A minibinder against the sigma factor SigW

A phenylalanine, next to a tyrosine on one helix of the bacterial ECF RNA polymerase sigma factor SigW, stands out in this site: both a strand and a helix of the 69-residue starting minibinder lean on it. Every verdict on binding here comes from a predicted interface, so structures and outcomes alike are computed, not measured.

Target sequence: MDNGASSYLRFLSGDKEGFVDLVKEYNDGLILFLDSIIKDIHIAEEAADDTFLKLYTKKPAYKSDYSFKTWLYTIGRNTALNYLKQLKRNRYSPLEDFTYFSDDIDLESEYIQGERDLFIHQCIKALKNDYSEVLFLIYFEGFSNSEAARVMNKSQRQITQLLYRAKEALKKEMERRNNDGQI

Starting binder: MSDKEKEALELIRKYRLRQVIVYVKLGDFVFRVLIPDNNGVLTEKDKERLKRVYKGLKKLIKEVLGEEQ

The binder's first helix lies against target F19, F52 and Y56, its second strand pairs with the target backbone at I120, and its second helix covers target Y139, F140 and K167. Each round alters the parent sequence, the best design so far, and substitutions carry forward only when they improve on it.

Provided L57E is present, the binder's hold on the target is predicted to loosen sharply. The leucine, on the second helix, rests on target I120. Glutamate meets target F140 instead and sits near the like charge of target D117, so lost hydrophobic packing and repulsion probably both contribute.

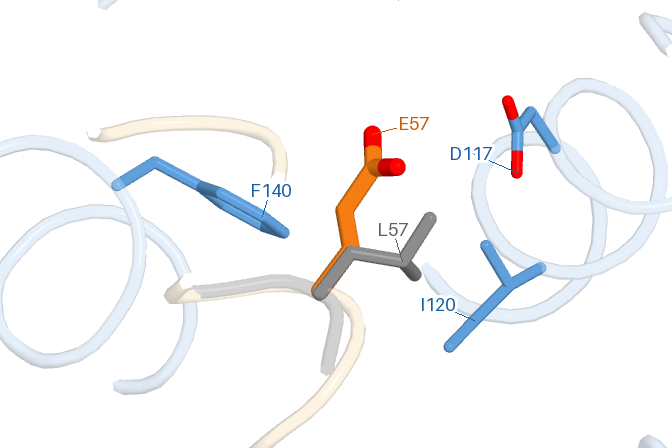
L57E, with the old side chain gray, the new one orange, and target D117, I120 and F140 blue. Dashes in these pictures mark polar contacts in a single prediction; the discussion ignores those that don't recur across predictions.

If V20Y, V22S and V64Q are tested together, they should come out far behind the parent sequence in predicted binding. On the binder's first strand, V20 has no lasting partner and V22 touches target F101, while V64 on the second helix lies against target K167, L170 and K171. The variant cannot be placed reliably, so its contacts are unknown and no single substitution can be blamed.

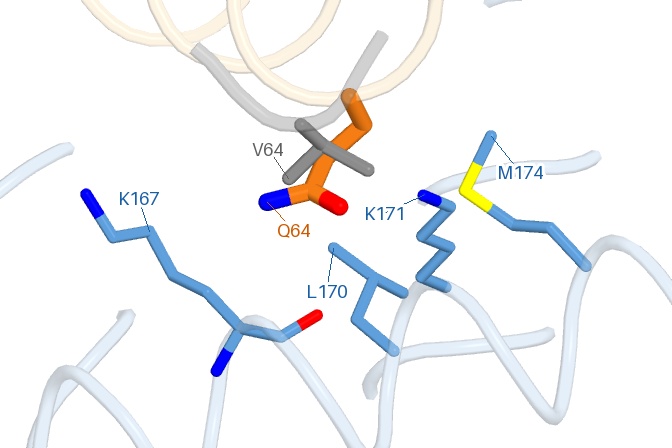
V64Q with target K167, L170, K171 and M174.

The R16K, K45E and L57I variant is set against the parent sequence, and its computed binding is far inferior. Lysine at loop position 16 keeps the salt bridge to target D49 and adds one to target E45. On the second helix, position 45 loses its hydrogen bonds to the backbone of target K24 and E25, which a charged glutamate cannot donate. Isoleucine 57, like glutamate earlier, trades target I120 for F140, hinting that leucine's shape matters.

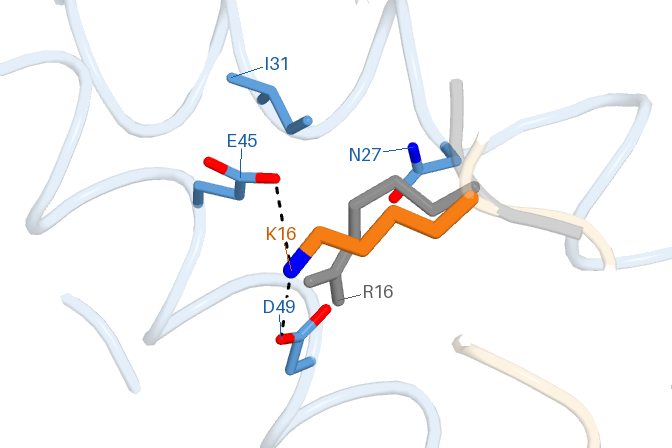
R16K with target N27, I31, E45 and D49.

Swapped into the parent sequence, G56V severely impairs predicted binding. This second-helix glycine only grazes target Y139 and F140. Valine presses on both rings and the binder shifts, suggesting too little room for a side chain.

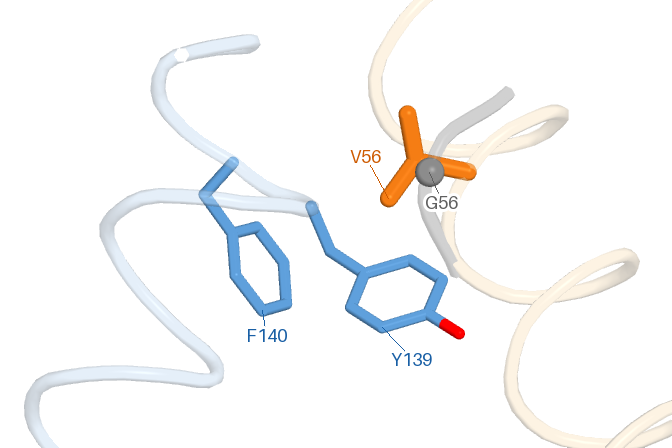
G56V with target Y139 and F140.

With K25F and P36K, the binder is expected to grip the target much worse. First-strand K25 touches target D104, whereas phenylalanine finds no stable partner. Second-strand P36 sits against target D28, whereas lysine only brushes it and target K24. Either loss could be responsible.

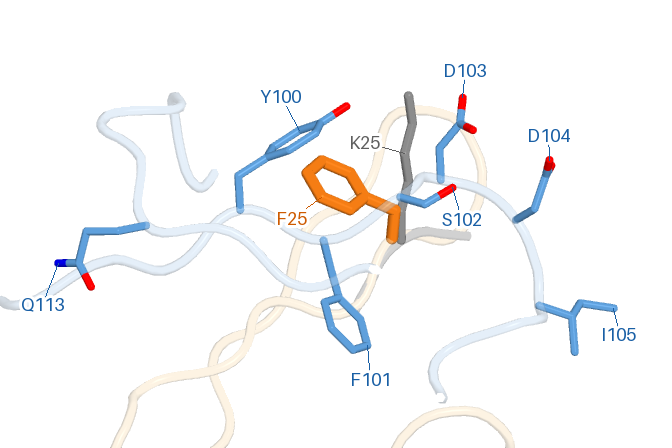
K25F with target Y100 through I105, and Q113.

The E7H, L60M and L65N variant is a weaker predicted binder than the parent sequence. Histidine on the first helix forfeits E7's salt bridge to target K16 and hydrogen bond to target Y56. On the second helix, methionine 60 leaves target K167 but adds target I120, I124 and L135, and asparagine 65 loses a faint contact with target M174. Methionine's wider reach does not rescue the combination.

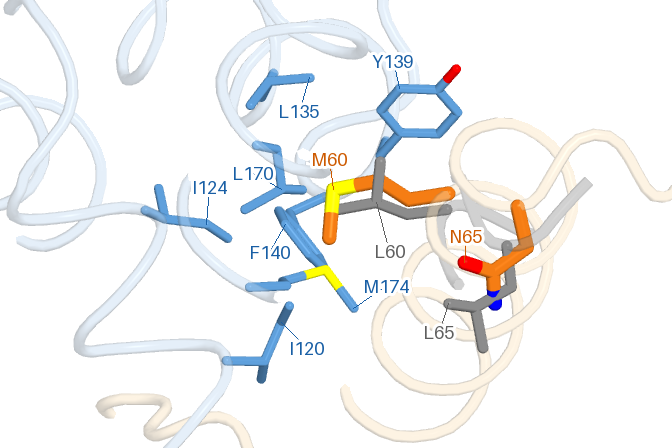
L60M and L65N with target I120, I124, L135, Y139, F140, L170 and M174.

Provided F31Y and R32M are present, the binder's modelled hold tightens, and both join the parent sequence. On the second strand, tyrosine keeps phenylalanine's contacts with target I120, H121 and F140. Methionine stays against target H121, as arginine does, and gains a hydrogen bond to it through its own backbone. The strand may be better seated, though neither substitution is isolated.

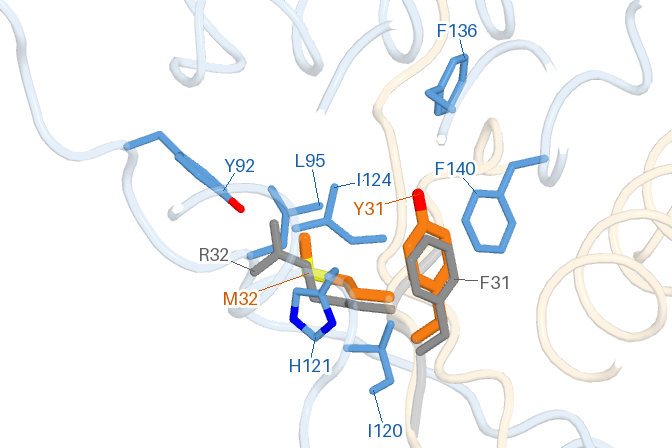
F31Y and R32M with target L95, I120, H121 and F140.

If I21S, D28P and L34Y are tested together, they should come out ahead of the parent sequence in predicted binding, so all three carry forward. First-strand serine gives up isoleucine's packing with target L95 and F98 and backbone bonds to target D97 and T99. Proline removes a loop charge close to target D117, though it has no lasting contact in this model. Second-strand tyrosine keeps leucine's partners, target L32 and I41. Reduced repulsion or the larger ring may outweigh the losses.

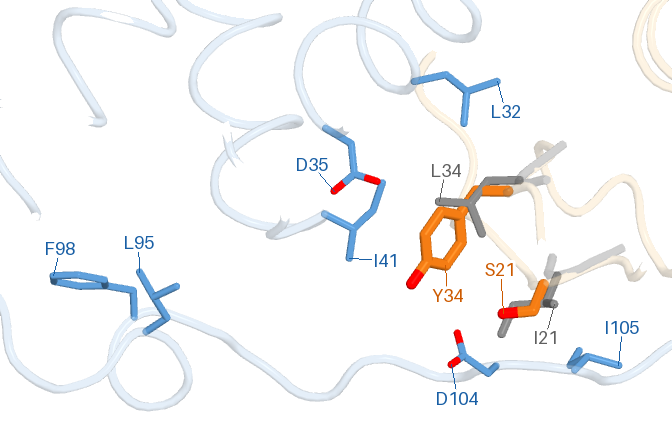
I21S and L34Y with target L32, I41, L95 and F98.

Set against the parent sequence, the E7K and S21A variant shows inferior computed binding. Alanine only skims target D97, F98 and T99, where serine has no firm contact. Lysine 7 loses the bonds to target K16 and Y56, just as histidine does, which makes the missing glutamate the likelier cause.

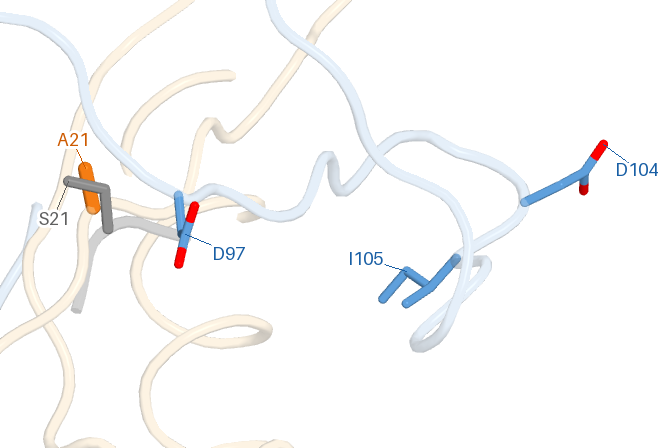
S21A with target D97, D104 and I105.

Swapped into the parent sequence, F29R greatly impairs modelled binding. The second-strand phenylalanine nestles among target F119, I120 and M174. Arginine only glances off target E110, G114 and D117, and the binder moves. Nearby acids apparently cannot compensate for the vacated hydrophobic patch.

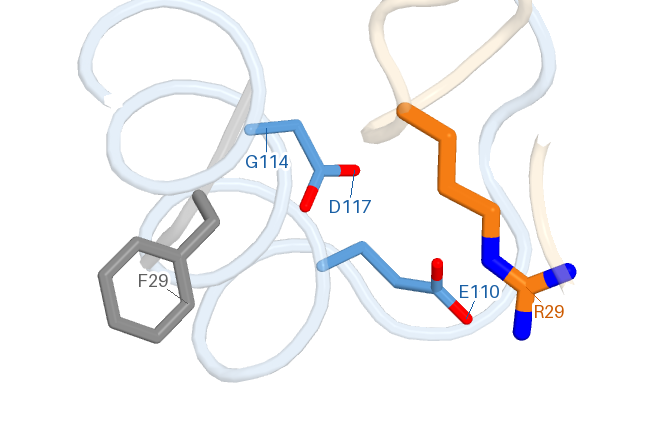
F29R with target E110, G114 and D117, the old binder laid onto the new pose.

With G56L, the binder is predicted to grip the target far worse. Leucine, like valine, turns glycine's light touch on target Y139 and F140 into direct packing, while binder Y23 and V30 lose target I112. Added bulk probably keeps the helix from settling close to the rings.

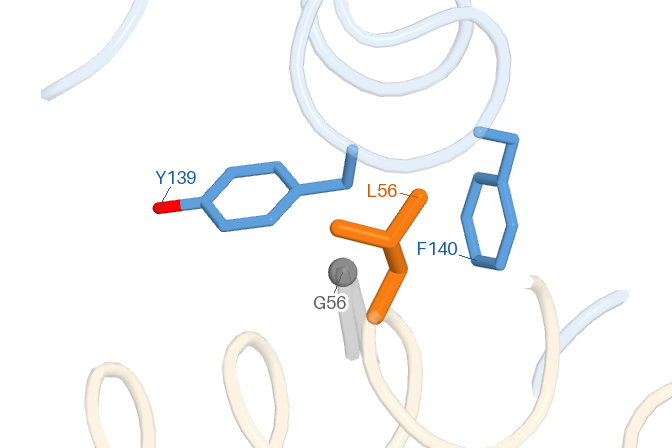
G56L with target Y139 and F140.

The R52K variant is a weaker binder than the parent sequence in the prediction. Both side chains, on the second helix, lie against target F140 and E141 and near the like charge of target K69. Lysine gains a salt bridge to E141 but loses arginine's hydrogen bond to the F140 backbone, which seems the more valuable interaction.

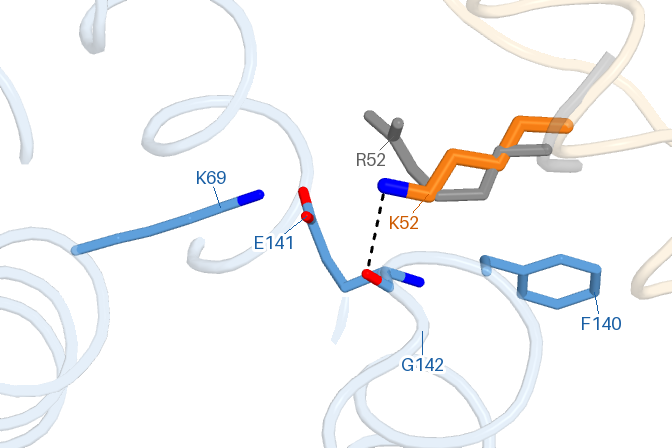
R52K with target K69, F140, E141 and G142.

Provided L65T is present, the binder's hold is expected to stay about the same, and leucine is kept. Either residue, late in the second helix, only brushes target M174, consistent with a peripheral position.

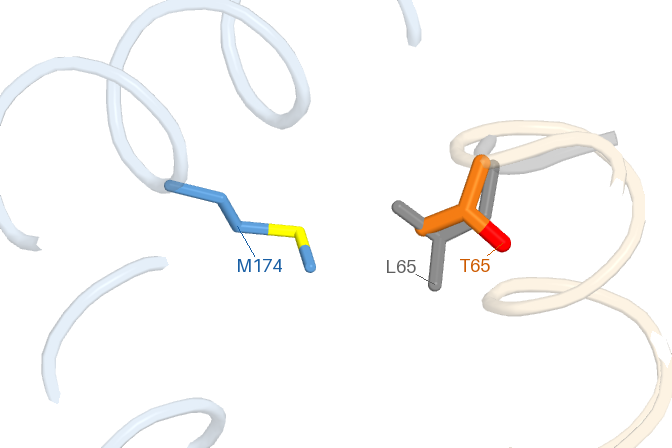
L65T with target M174.

If F29Y is tested, its predicted binding should come out about level with the parent sequence, so phenylalanine stays. Tyrosine keeps the contacts with target F119, I120 and M174. Together with the arginine result, this suggests that the ring matters and a hydroxyl is tolerated.

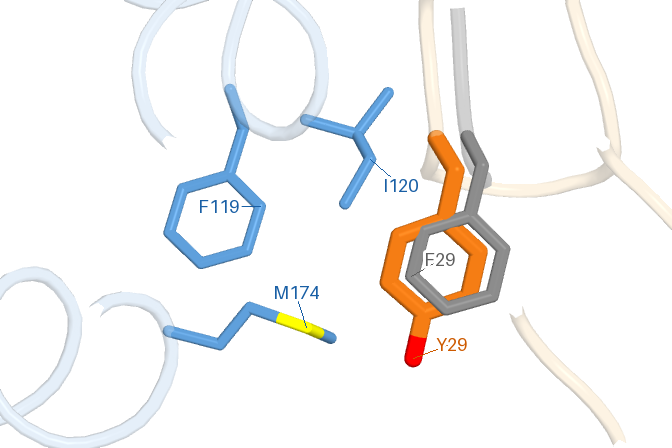
F29Y with target F119, I120 and M174.

The R18A and R49T variant is set against the parent sequence, and its computed binding is much the same, so neither substitution is kept. Loop position 18 has no lasting target contact either way. Threonine on the second helix loses R49's packing with target L32 and salt bridge to target E141. The contacts do not explain why this costs so little.

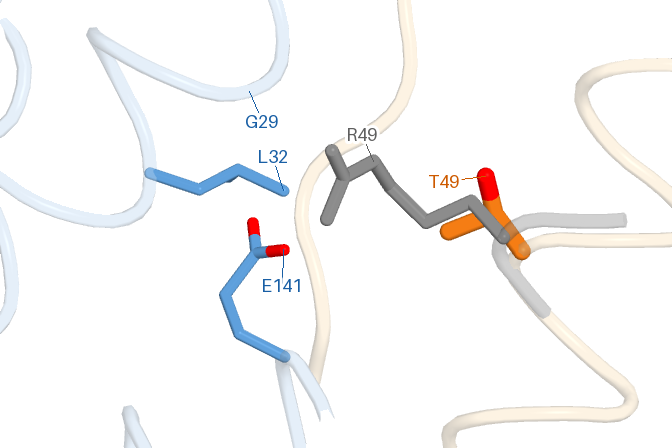
R49T with target G29, L32 and E141.

Swapped into the parent sequence, V64I boosts predicted binding and is kept. Valine in this parent touches target K167 and K171, and isoleucine also reaches target L170 and M174. Its extra carbon probably fills out the hydrophobic contact between the two helices.

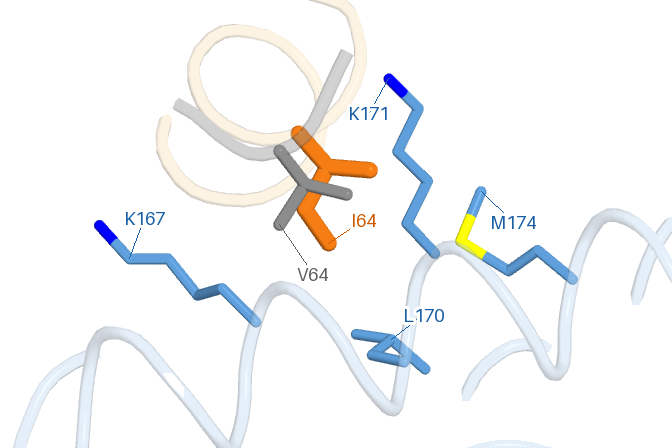
V64I with target K167, L170, K171 and M174.

With Y31F, Y34L and I64V, all returns to starting residues, the binder is predicted to grip the target far worse. Phenylalanine 31 keeps tyrosine's partners and adds target F136. Leucine 34 loses target I41 and L95 and only grazes target L32, while valine 64 lets go of target L170 and M174. The previous round implicates position 64, but the share of each tyrosine is unresolved.

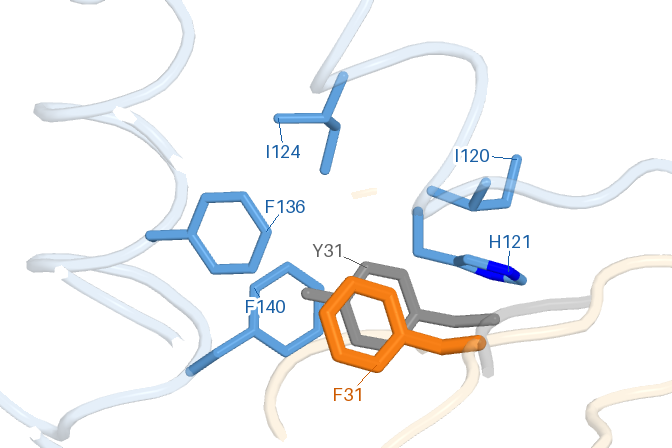
Y31F with target I120, H121, I124, F136 and F140.

The best design carries I21S, D28P, F31Y, R32M, L34Y and V64I, and is predicted to bind far better than the start, with a confidently modelled interface.

Final binder: MSDKEKEALELIRKYRLRQVSVYVKLGPFVYMVYIPDNNGVLTEKDKERLKRVYKGLKKLIKEILGEEQ

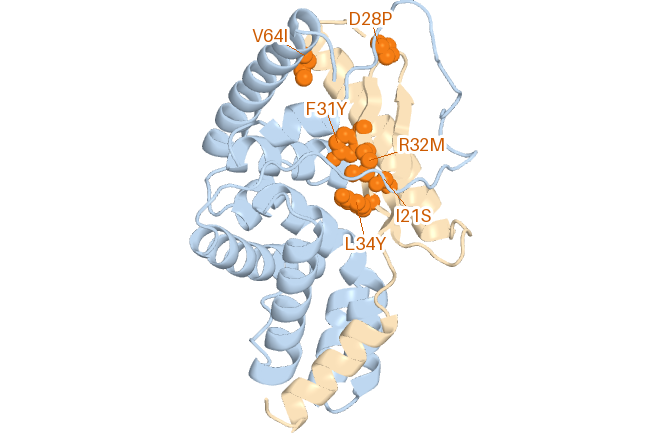
The final complex, with the target pale blue, the binder pale orange, and side chains that differ from the start as orange spheres.

The predictions favor a binder whose second strand pairs with the target backbone at L118 and I120 and presents aromatic rings. Binder position 29 takes phenylalanine or tyrosine against target I120 and M174. Binder Y31 covers target H121 and F140, and binder Y34 covers target L32 and I41, although these tyrosines, like S21, P28 and M32, are supported only in combination.

On the binder's second helix, the predictions favor glycine at 56 opposite target Y139 and F140, leucine at 57 on target I120, isoleucine at 64 against target L170 and M174, and arginine over lysine at 52. Binder E7 and K45 also look worth keeping for their polar bonds, while positions 18, 49 and 65 appear tolerant. The things to avoid are bulk at 56, arginine at 29, and probably acidic side chains near target D117.